Minibinder substitutions against a DUF2019 domain-containing protein

The target was a DUF2019 domain-containing protein from Eubacteriales.

Target sequence: MKDYYNTFVDLSLQGCKKDDYADKQKVKKNNAAFKKLYSMQDEMRQNVSEEIWYKLLNHEDDRVKVHAATFCLKINILVEQAIVTLEKIRDDSGDSTISFSAKMVLQLYKDGSLL

Starting binder sequence: EKLDVDKIKKELEKNFEKLMELRRRFRKELKKGDPKKVFKKYKEEIKKYIKKIEKHLDKLYKYGFNNLVYILFKSFLSNVRKEFEKSEKAYRLR

In silico complex, binder last:
Amino acid sequence: MKDYYNTFVDLSLQGCKKDDYADKQKVKKNNAAFKKLYSMQDEMRQNVSEEIWYKLLNHEDDRVKVHAATFCLKINILVEQAIVTLEKIRDDSGDSTISFSAKMVLQLYKDGSLL
Amino acid sequence: EKLDVDKIKKELEKNFEKLMELRRRFRKELKKGDPKKVFKKYKEEIKKYIKKIEKHLDKLYKYGFNNLVYILFKSFLSNVRKEFEKSEKAYRLR
């Protein structure tokens, strides 16, 4: 049995913040963690309960929240909560990289292009 | 290089908005106009902005900037290409 909550959190927290992009080792870790996280999308759709997604959406770290909201929108669960989460990150995050990601996810979702 | 990332994000947003406007105009004119003329008018311009956005996405990936935007927009652009090709077939322009 995989621990999907902690795996999702651990992979999300390897994500780069605004100032990390000068650090090649952090960039490499971010790229690997991102690939791993999104390769698990179908597995997580089938095996992760709505309660776990709710918990991920309410995590304290915006890197976790932005990915959790993206997954929720893609699999069509907790949609209203996912949108509100992304709007708060877009508007209130102190990290311009994370804020930009939330903005772009919302724009794709509004266009019907979040695939 | 940190400075280039902010410029790339700004240009990506600008070119994304332009592509969306071109797609809206294309769809609107296609409903009213001669399909052959409408496709001729918009094909190269839409292709141009897809290529501009792909260039921005490749740079973001190289610098490790937010692979989320990279993956989602690559899928978006693939869908834009498929939509255009599907429309060309439907109007027998290929």

All structures and outcomes here are computed predictions about the interface, and none was checked by experiment.

Step 1 made L12->Y/E13->Y in the binder's first helix. Both old residues lay against target F100, and E13 also touched target M104 and formed a salt bridge with target K103. Predicted affinity was far lower than for the starting design. Both tyrosines reached target M104, but the salt bridge was gone, and binder L68 lost target Y38 and V105. The rings may have been too bulky to let the rest of the binder settle.

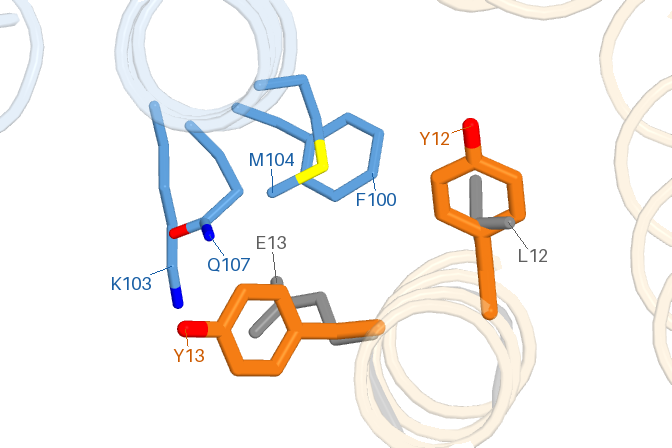
L12->Y/E13->Y beside target F100, K103, M104 and Q107, with old side chains gray, new ones orange and target residues blue. In every panel, a dashed line is a polar contact in that particular model; a bond that most other predictions lack is treated as absent in the text.

Step 2 applied K9->Y/F16->K to the same helix, where K9 rested on target F100 and F16 on target Q107 and L108. The pair was predicted to be neutral. Y9 kept F100 and added a hydrogen bond to target T97, while K16 bonded to Q107 and paired with target D111. These polar gains may have offset lost packing and lost hydrogen bonds at binder N66 and N67.

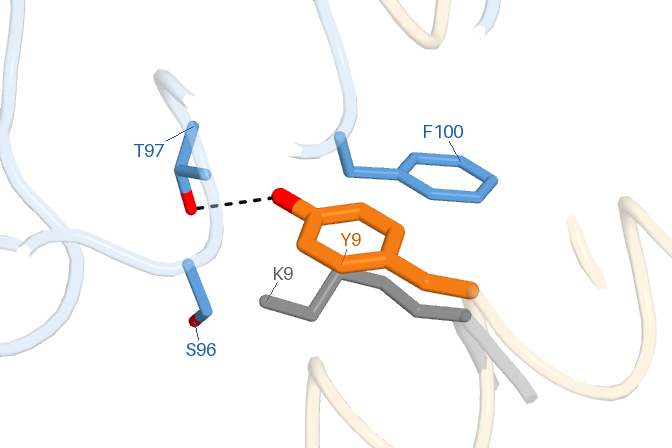
K9->Y with target S96, T97 and F100.

In step 3, L12->I/L68->Y changed the leucine on target F100 and a third-helix leucine nestled among target F34, Y38, H67 and V105. The result was inferior by the score. Y68 touched more of the target, including V66, T70 and S101, but left F34, and I12 only grazed target M104. Isoleucine branches close to the backbone and may have lacked the reach for F100.

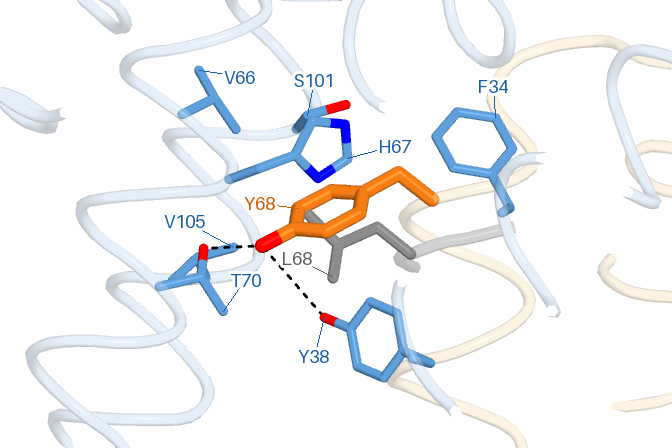
L68->Y among target F34, Y38, V66, H67, T70, S101 and V105.

Step 4 tried F16->L/V69->T. F16 covered target Q107 and L108, and V69, in the third helix, sat against target F100, S101 and M104. This design was predicted to bind more weakly. Neither new residue made more than glancing contact. A smaller side chain at 16 and a hydroxyl in place of a methyl at 69 probably thinned the hydrophobic packing.

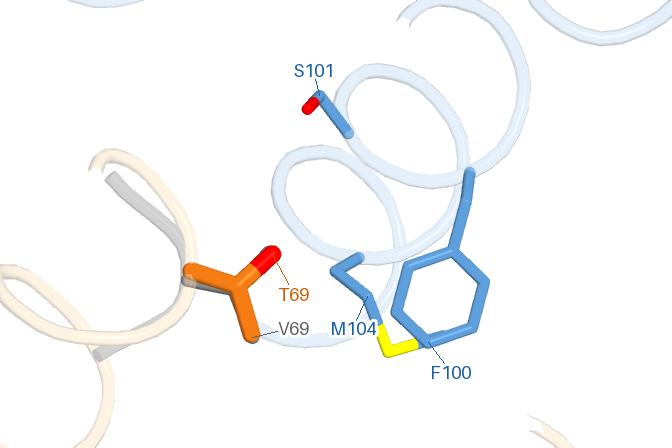
V69->T facing target F100, S101 and M104.

Step 5, F65->A/N67->G, removed a loop ring that touched target Y21 and an asparagine at the start of the third helix that bonded to target N31 and lay on F34. Predicted affinity was about unchanged. A65 made a backbone hydrogen bond to Y21, and G67 merely brushed target N30 and F34. Both side chains therefore seemed dispensable.

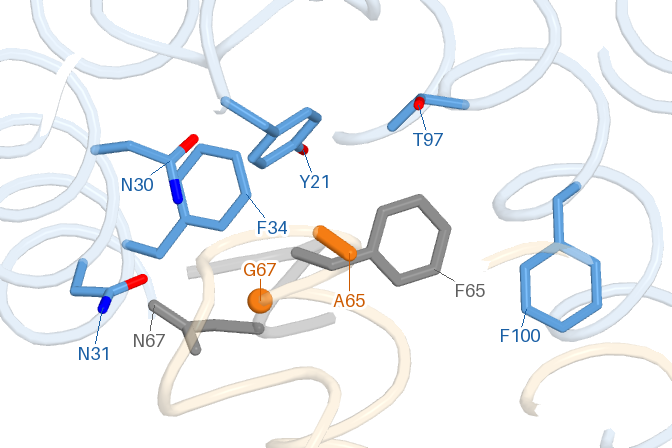
F65->A/N67->G near target Y21, N30, N31, F34, T97 and F100.

Step 6 introduced K9->R/E13->D, altering the lysine on target F100 and the glutamate that touched target F100, K103 and M104. The substitutions were predicted to be beneficial, and this became the best design so far. R9 held F100, packed against target T97 and hydrogen-bonded to both S96 and T97. D13 kept only the salt bridge to K103. Arginine's branched head offers several hydrogen bond donors, a plausible source of the gain, though it was not tested alone.

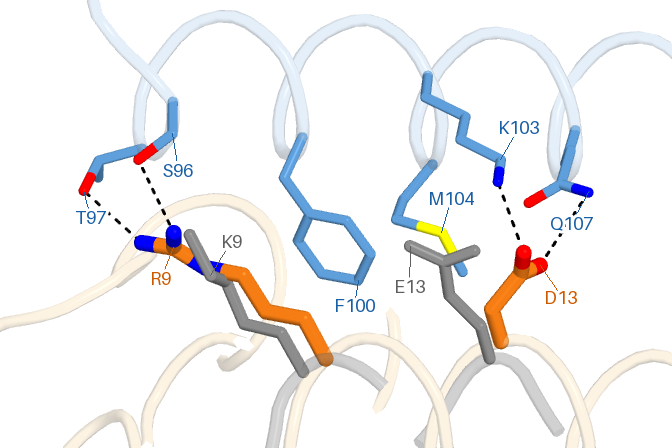
K9->R/E13->D with target S96, T97, F100, K103, M104 and Q107.

On that new background, step 7 made L12->N/N66->R. L12 leaned on target F100, and N66, in the loop, bonded to target S101 and the backbone of T97. The design was far inferior by the score. The binder shifted, N12 found no stable partner, and R66 lay against target N31 instead. Binder R9 lost T97 and D13 lost its salt bridge, suggesting that one or both old residues had held the first helix in position.

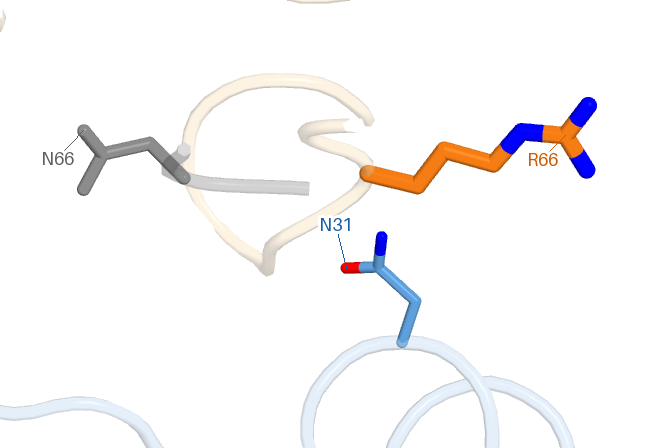
N66->R near target N31, with the old binder laid onto the new pose.

Step 8 was F65->Y/F73->K. F65 touched target Y21 and T97, while F73, in the third helix, covered target M104 and L108. Much weaker binding was predicted. Y65 kept its neighbors and added a hydrogen bond to T97, but K73 made no lasting contact, the binder moved, and its N66 lost both hydrogen bonds. Since position 65 had tolerated alanine, the likelier cause was a charge facing two hydrophobic target residues.

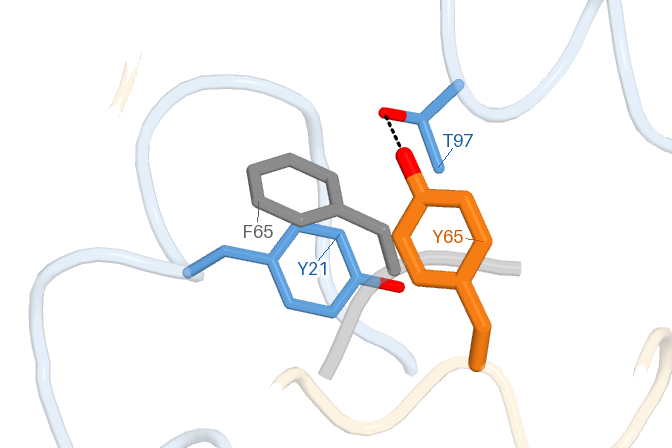
F65->Y beside target Y21 and T97.

Step 9 combined F16->E/Y61->Q. Here F16 spanned target M104, Q107 and L108, and Y61, in the second helix, rested on target N31. Predicted affinity was much lower. E16 retained only M104, and Q61 had no consistent contact. Besides the loss of two rings, glutamate may have been a poor neighbor for target D111, with which lysine at this position had paired.

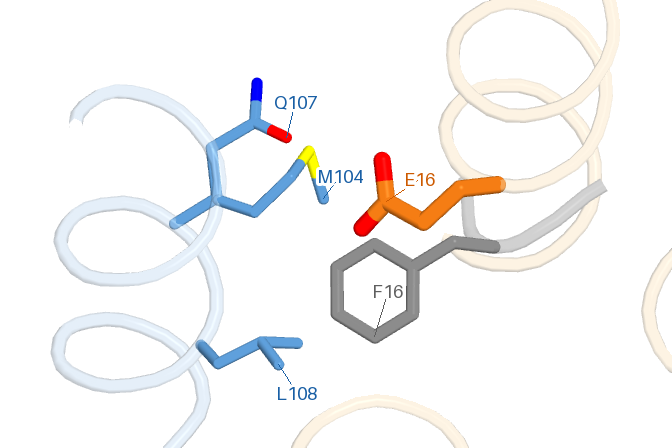
F16->E facing target M104, Q107 and L108.

Step 10 altered the loop with G64->E/N66->K. The G64 backbone bonded to target N30, and N66 to target T97 and S101. The pair was predicted to be deleterious. Both new residues made backbone hydrogen bonds to target N31, K66 also to N30, and the T97 and S101 bonds disappeared. As with arginine, the long side chain apparently could not reproduce the close-range bonding of asparagine.

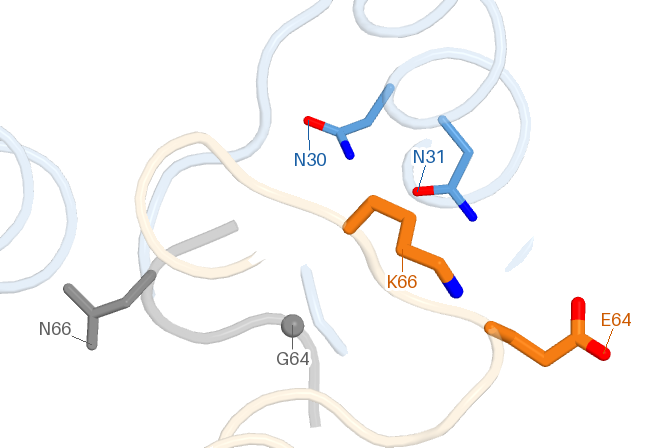
G64->E/N66->K near target N30 and N31, with the old binder laid onto the new pose.

In step 11, E17->Q/N79->D changed a first-helix glutamate bonded to target Q107 and a third-helix asparagine touching target L115. The design was level with the best design so far by the score and was not kept. Q17 preserved the hydrogen bond, which evidently needed no charge, while D79 made only faint contact with L115.

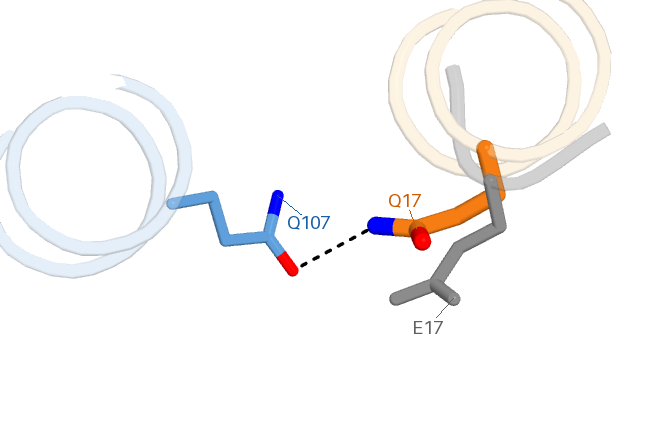
E17->Q beside target Q107.

Step 12 made M20->F/K62->P. M20, in the first helix, lay against target D111, and K62, late in the second, just reached target V27. Predicted affinity was lower. F20 stayed on D111 and P62 remained peripheral, but binder F16 lost target Q107 and L108. The new ring may have displaced F16 one helical turn away, or proline may have distorted its own helix.

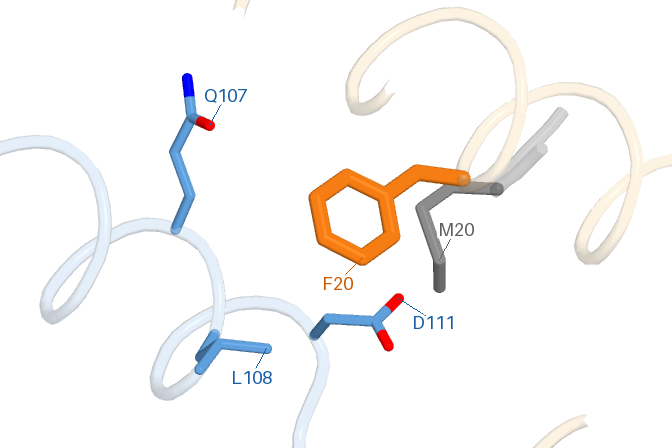
M20->F with target Q107, L108 and D111.

Step 13 tested L68->Q/V69->L. L68 was surrounded by target F34, Y38, H67, T70 and V105, and V69 by target F100, S101 and M104. The effect was predicted to be neutral. L69 kept all three neighbors, while Q68 gave up V105 but hydrogen-bonded to Y38 and T70. Those two hydroxyl groups probably allowed a polar residue of roughly leucine's size to fit.

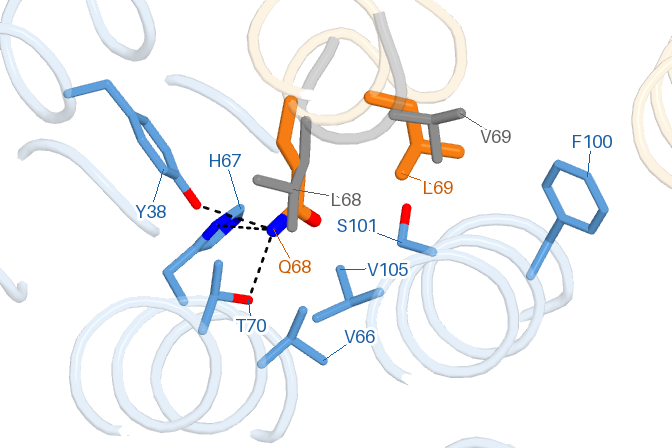
L68->Q/V69->L among target Y38, V66, H67, T70, F100, S101 and V105.

Step 14 brought in R9->L/V69->M, replacing the arginine bonded to target S96 and T97 and the valine on target F100, S101 and M104. This design was predicted to bind far more weakly. L9 still packed against T97 and F100 but could form no side-chain hydrogen bonds. M69 lost M104, and binder N66 lost its bond to T97. Loosening of the polar network around T97 was a likely contributor.

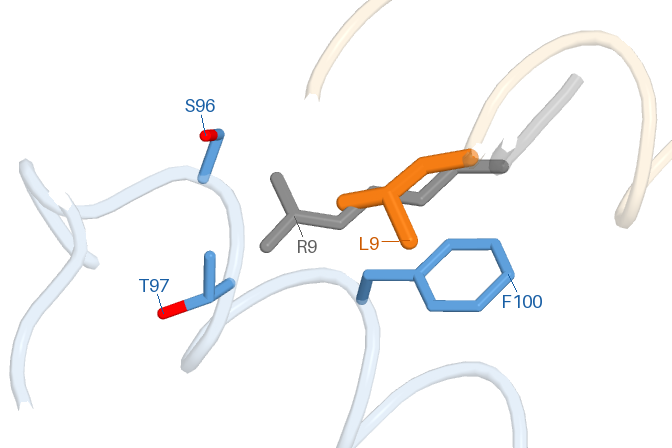
R9->L next to target S96, T97 and F100.

Step 15, L12->F/V69->A, changed two residues that both touched target F100, with V69 also meeting S101 and M104. It was predicted to be strongly deleterious. F12 kept F100 and added M104, but A69 made only marginal contacts, and binder R9 let go of target S96 and T97. Alanine probably left a gap, and a ring at 12 may again have been too large.

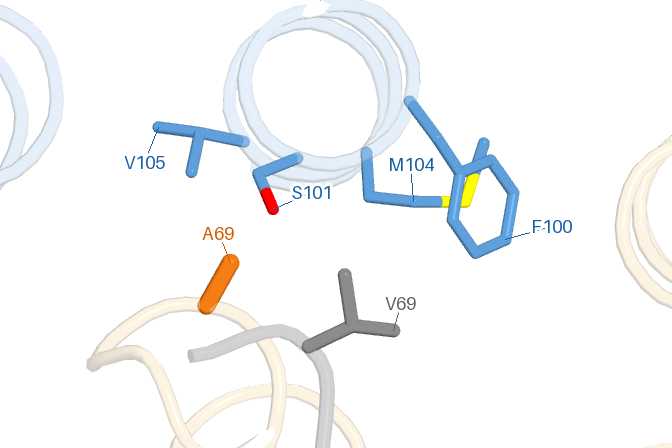
V69->A facing target F100, S101, M104 and V105.

Step 16 made N66->M/N67->G, removing the asparagine bonded to target T97 and S101 and the one that met target N31 and F34. Predicted affinity was far lower. M66 had no stable partner, G67 only skimmed F34, and binder R9 again lost S96 and T97. Because N67->G had been tolerated in step 5, suspicion fell on methionine, which lacks the amide needed for those hydrogen bonds.

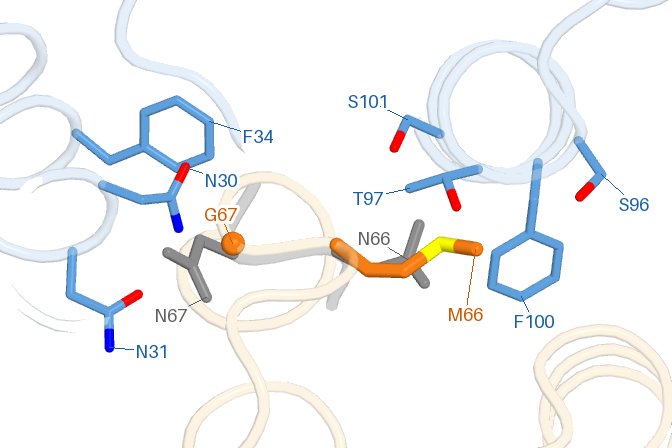
N66->M/N67->G with target N30, N31, F34, S96, T97, F100 and S101.

Step 17 used F65->Q/F76->W. F65 lay on target Y21 and T97, and F76, in the third helix, on target L108 and S113. The design was about equal by the score and was not carried forward. W76 kept the same neighbors, and Q65 hydrogen-bonded to T97 and to the backbone of target K17 and K18. The contacts did not explain why these extra bonds brought no gain.

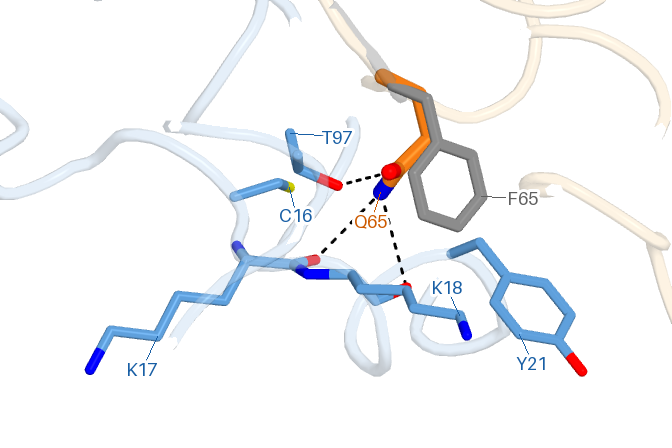
F65->Q near target C16, K17, K18, Y21 and T97.

Step 18 applied D13->E/N67->G. D13 had only its salt bridge to target K103, while N67 bonded to target N31 and touched F34. The design was predicted to bind more tightly and became the best design so far. E13 kept the salt bridge, packed against K103 and target M104, and hydrogen-bonded to target Q107. G67 scarcely met F34, but binder L68, I71 and L72 gained target V66, Y38 and T70, respectively. Glutamate's extra reach may have helped, as may a closer fit of the third helix, and the two were not separated.

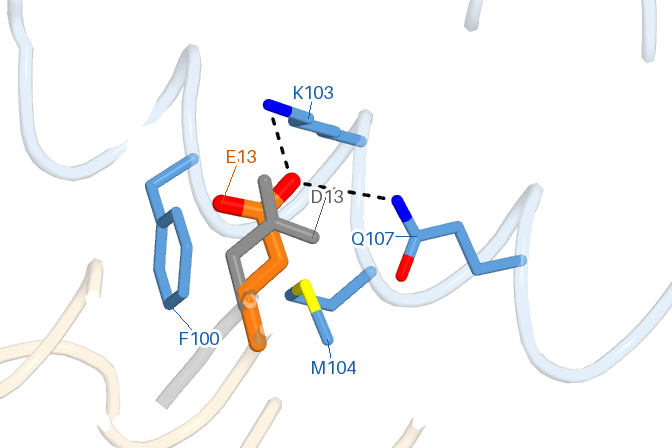
D13->E with target F100, K103, M104 and Q107.

The step 18 design was the best overall and was superior to the start by the score, with a confidently predicted interface. Since position 13 had returned to glutamate, it differed from the start only by K9->R/N67->G.

Final binder sequence: EKLDVDKIRKELEKNFEKLMELRRRFRKELKKGDPKKVFKKYKEEIKKYIKKIEKHLDKLYKYGFNGLVYILFKSFLSNVRKEFEKSEKAYRLR

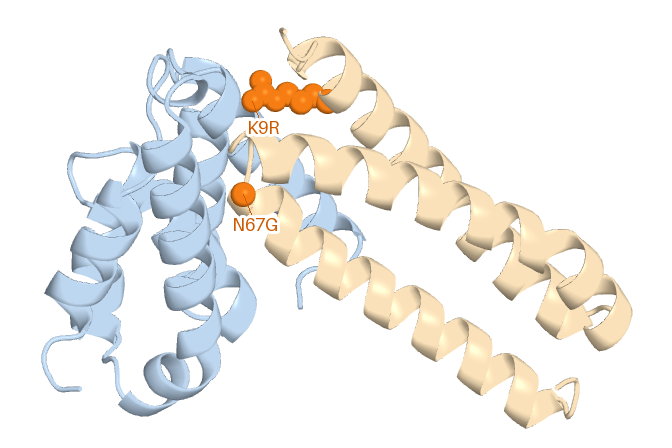
The final complex, with the target pale blue, the binder pale orange and the changed positions marked by orange spheres.

The predictions favor a binder that covers target F100, M104 and L108 with well-fitted hydrophobic side chains: leucine at binder position 12, valine or leucine at 69, phenylalanine at 16 and 73, and an aromatic ring at 76. Binder L68, I71 and L72 extend this packing toward target Y38, H67 and T70, and glutamine appears acceptable at 68. Around that core, the favored polar residues are arginine at 9 for target S96 and T97, an acid at 13, probably glutamate, for target K103, and asparagine at 66 for target T97 and S101. Binder positions 65 and 67 seem to need little side chain.

Because substitutions always came in pairs, individual blame remains an inference. The predictions argue against replacing binder L12 or N66, placing alanine, threonine or methionine at 69, removing the hydrogen bonding at 9, or putting lysine at 73. At 16, leucine and glutamate appeared only in designs predicted to be weaker, whereas lysine, which reached target D111, was tolerated. Extra bulk or extra contacts did little when the existing contacts around target T97 and F100 were lost.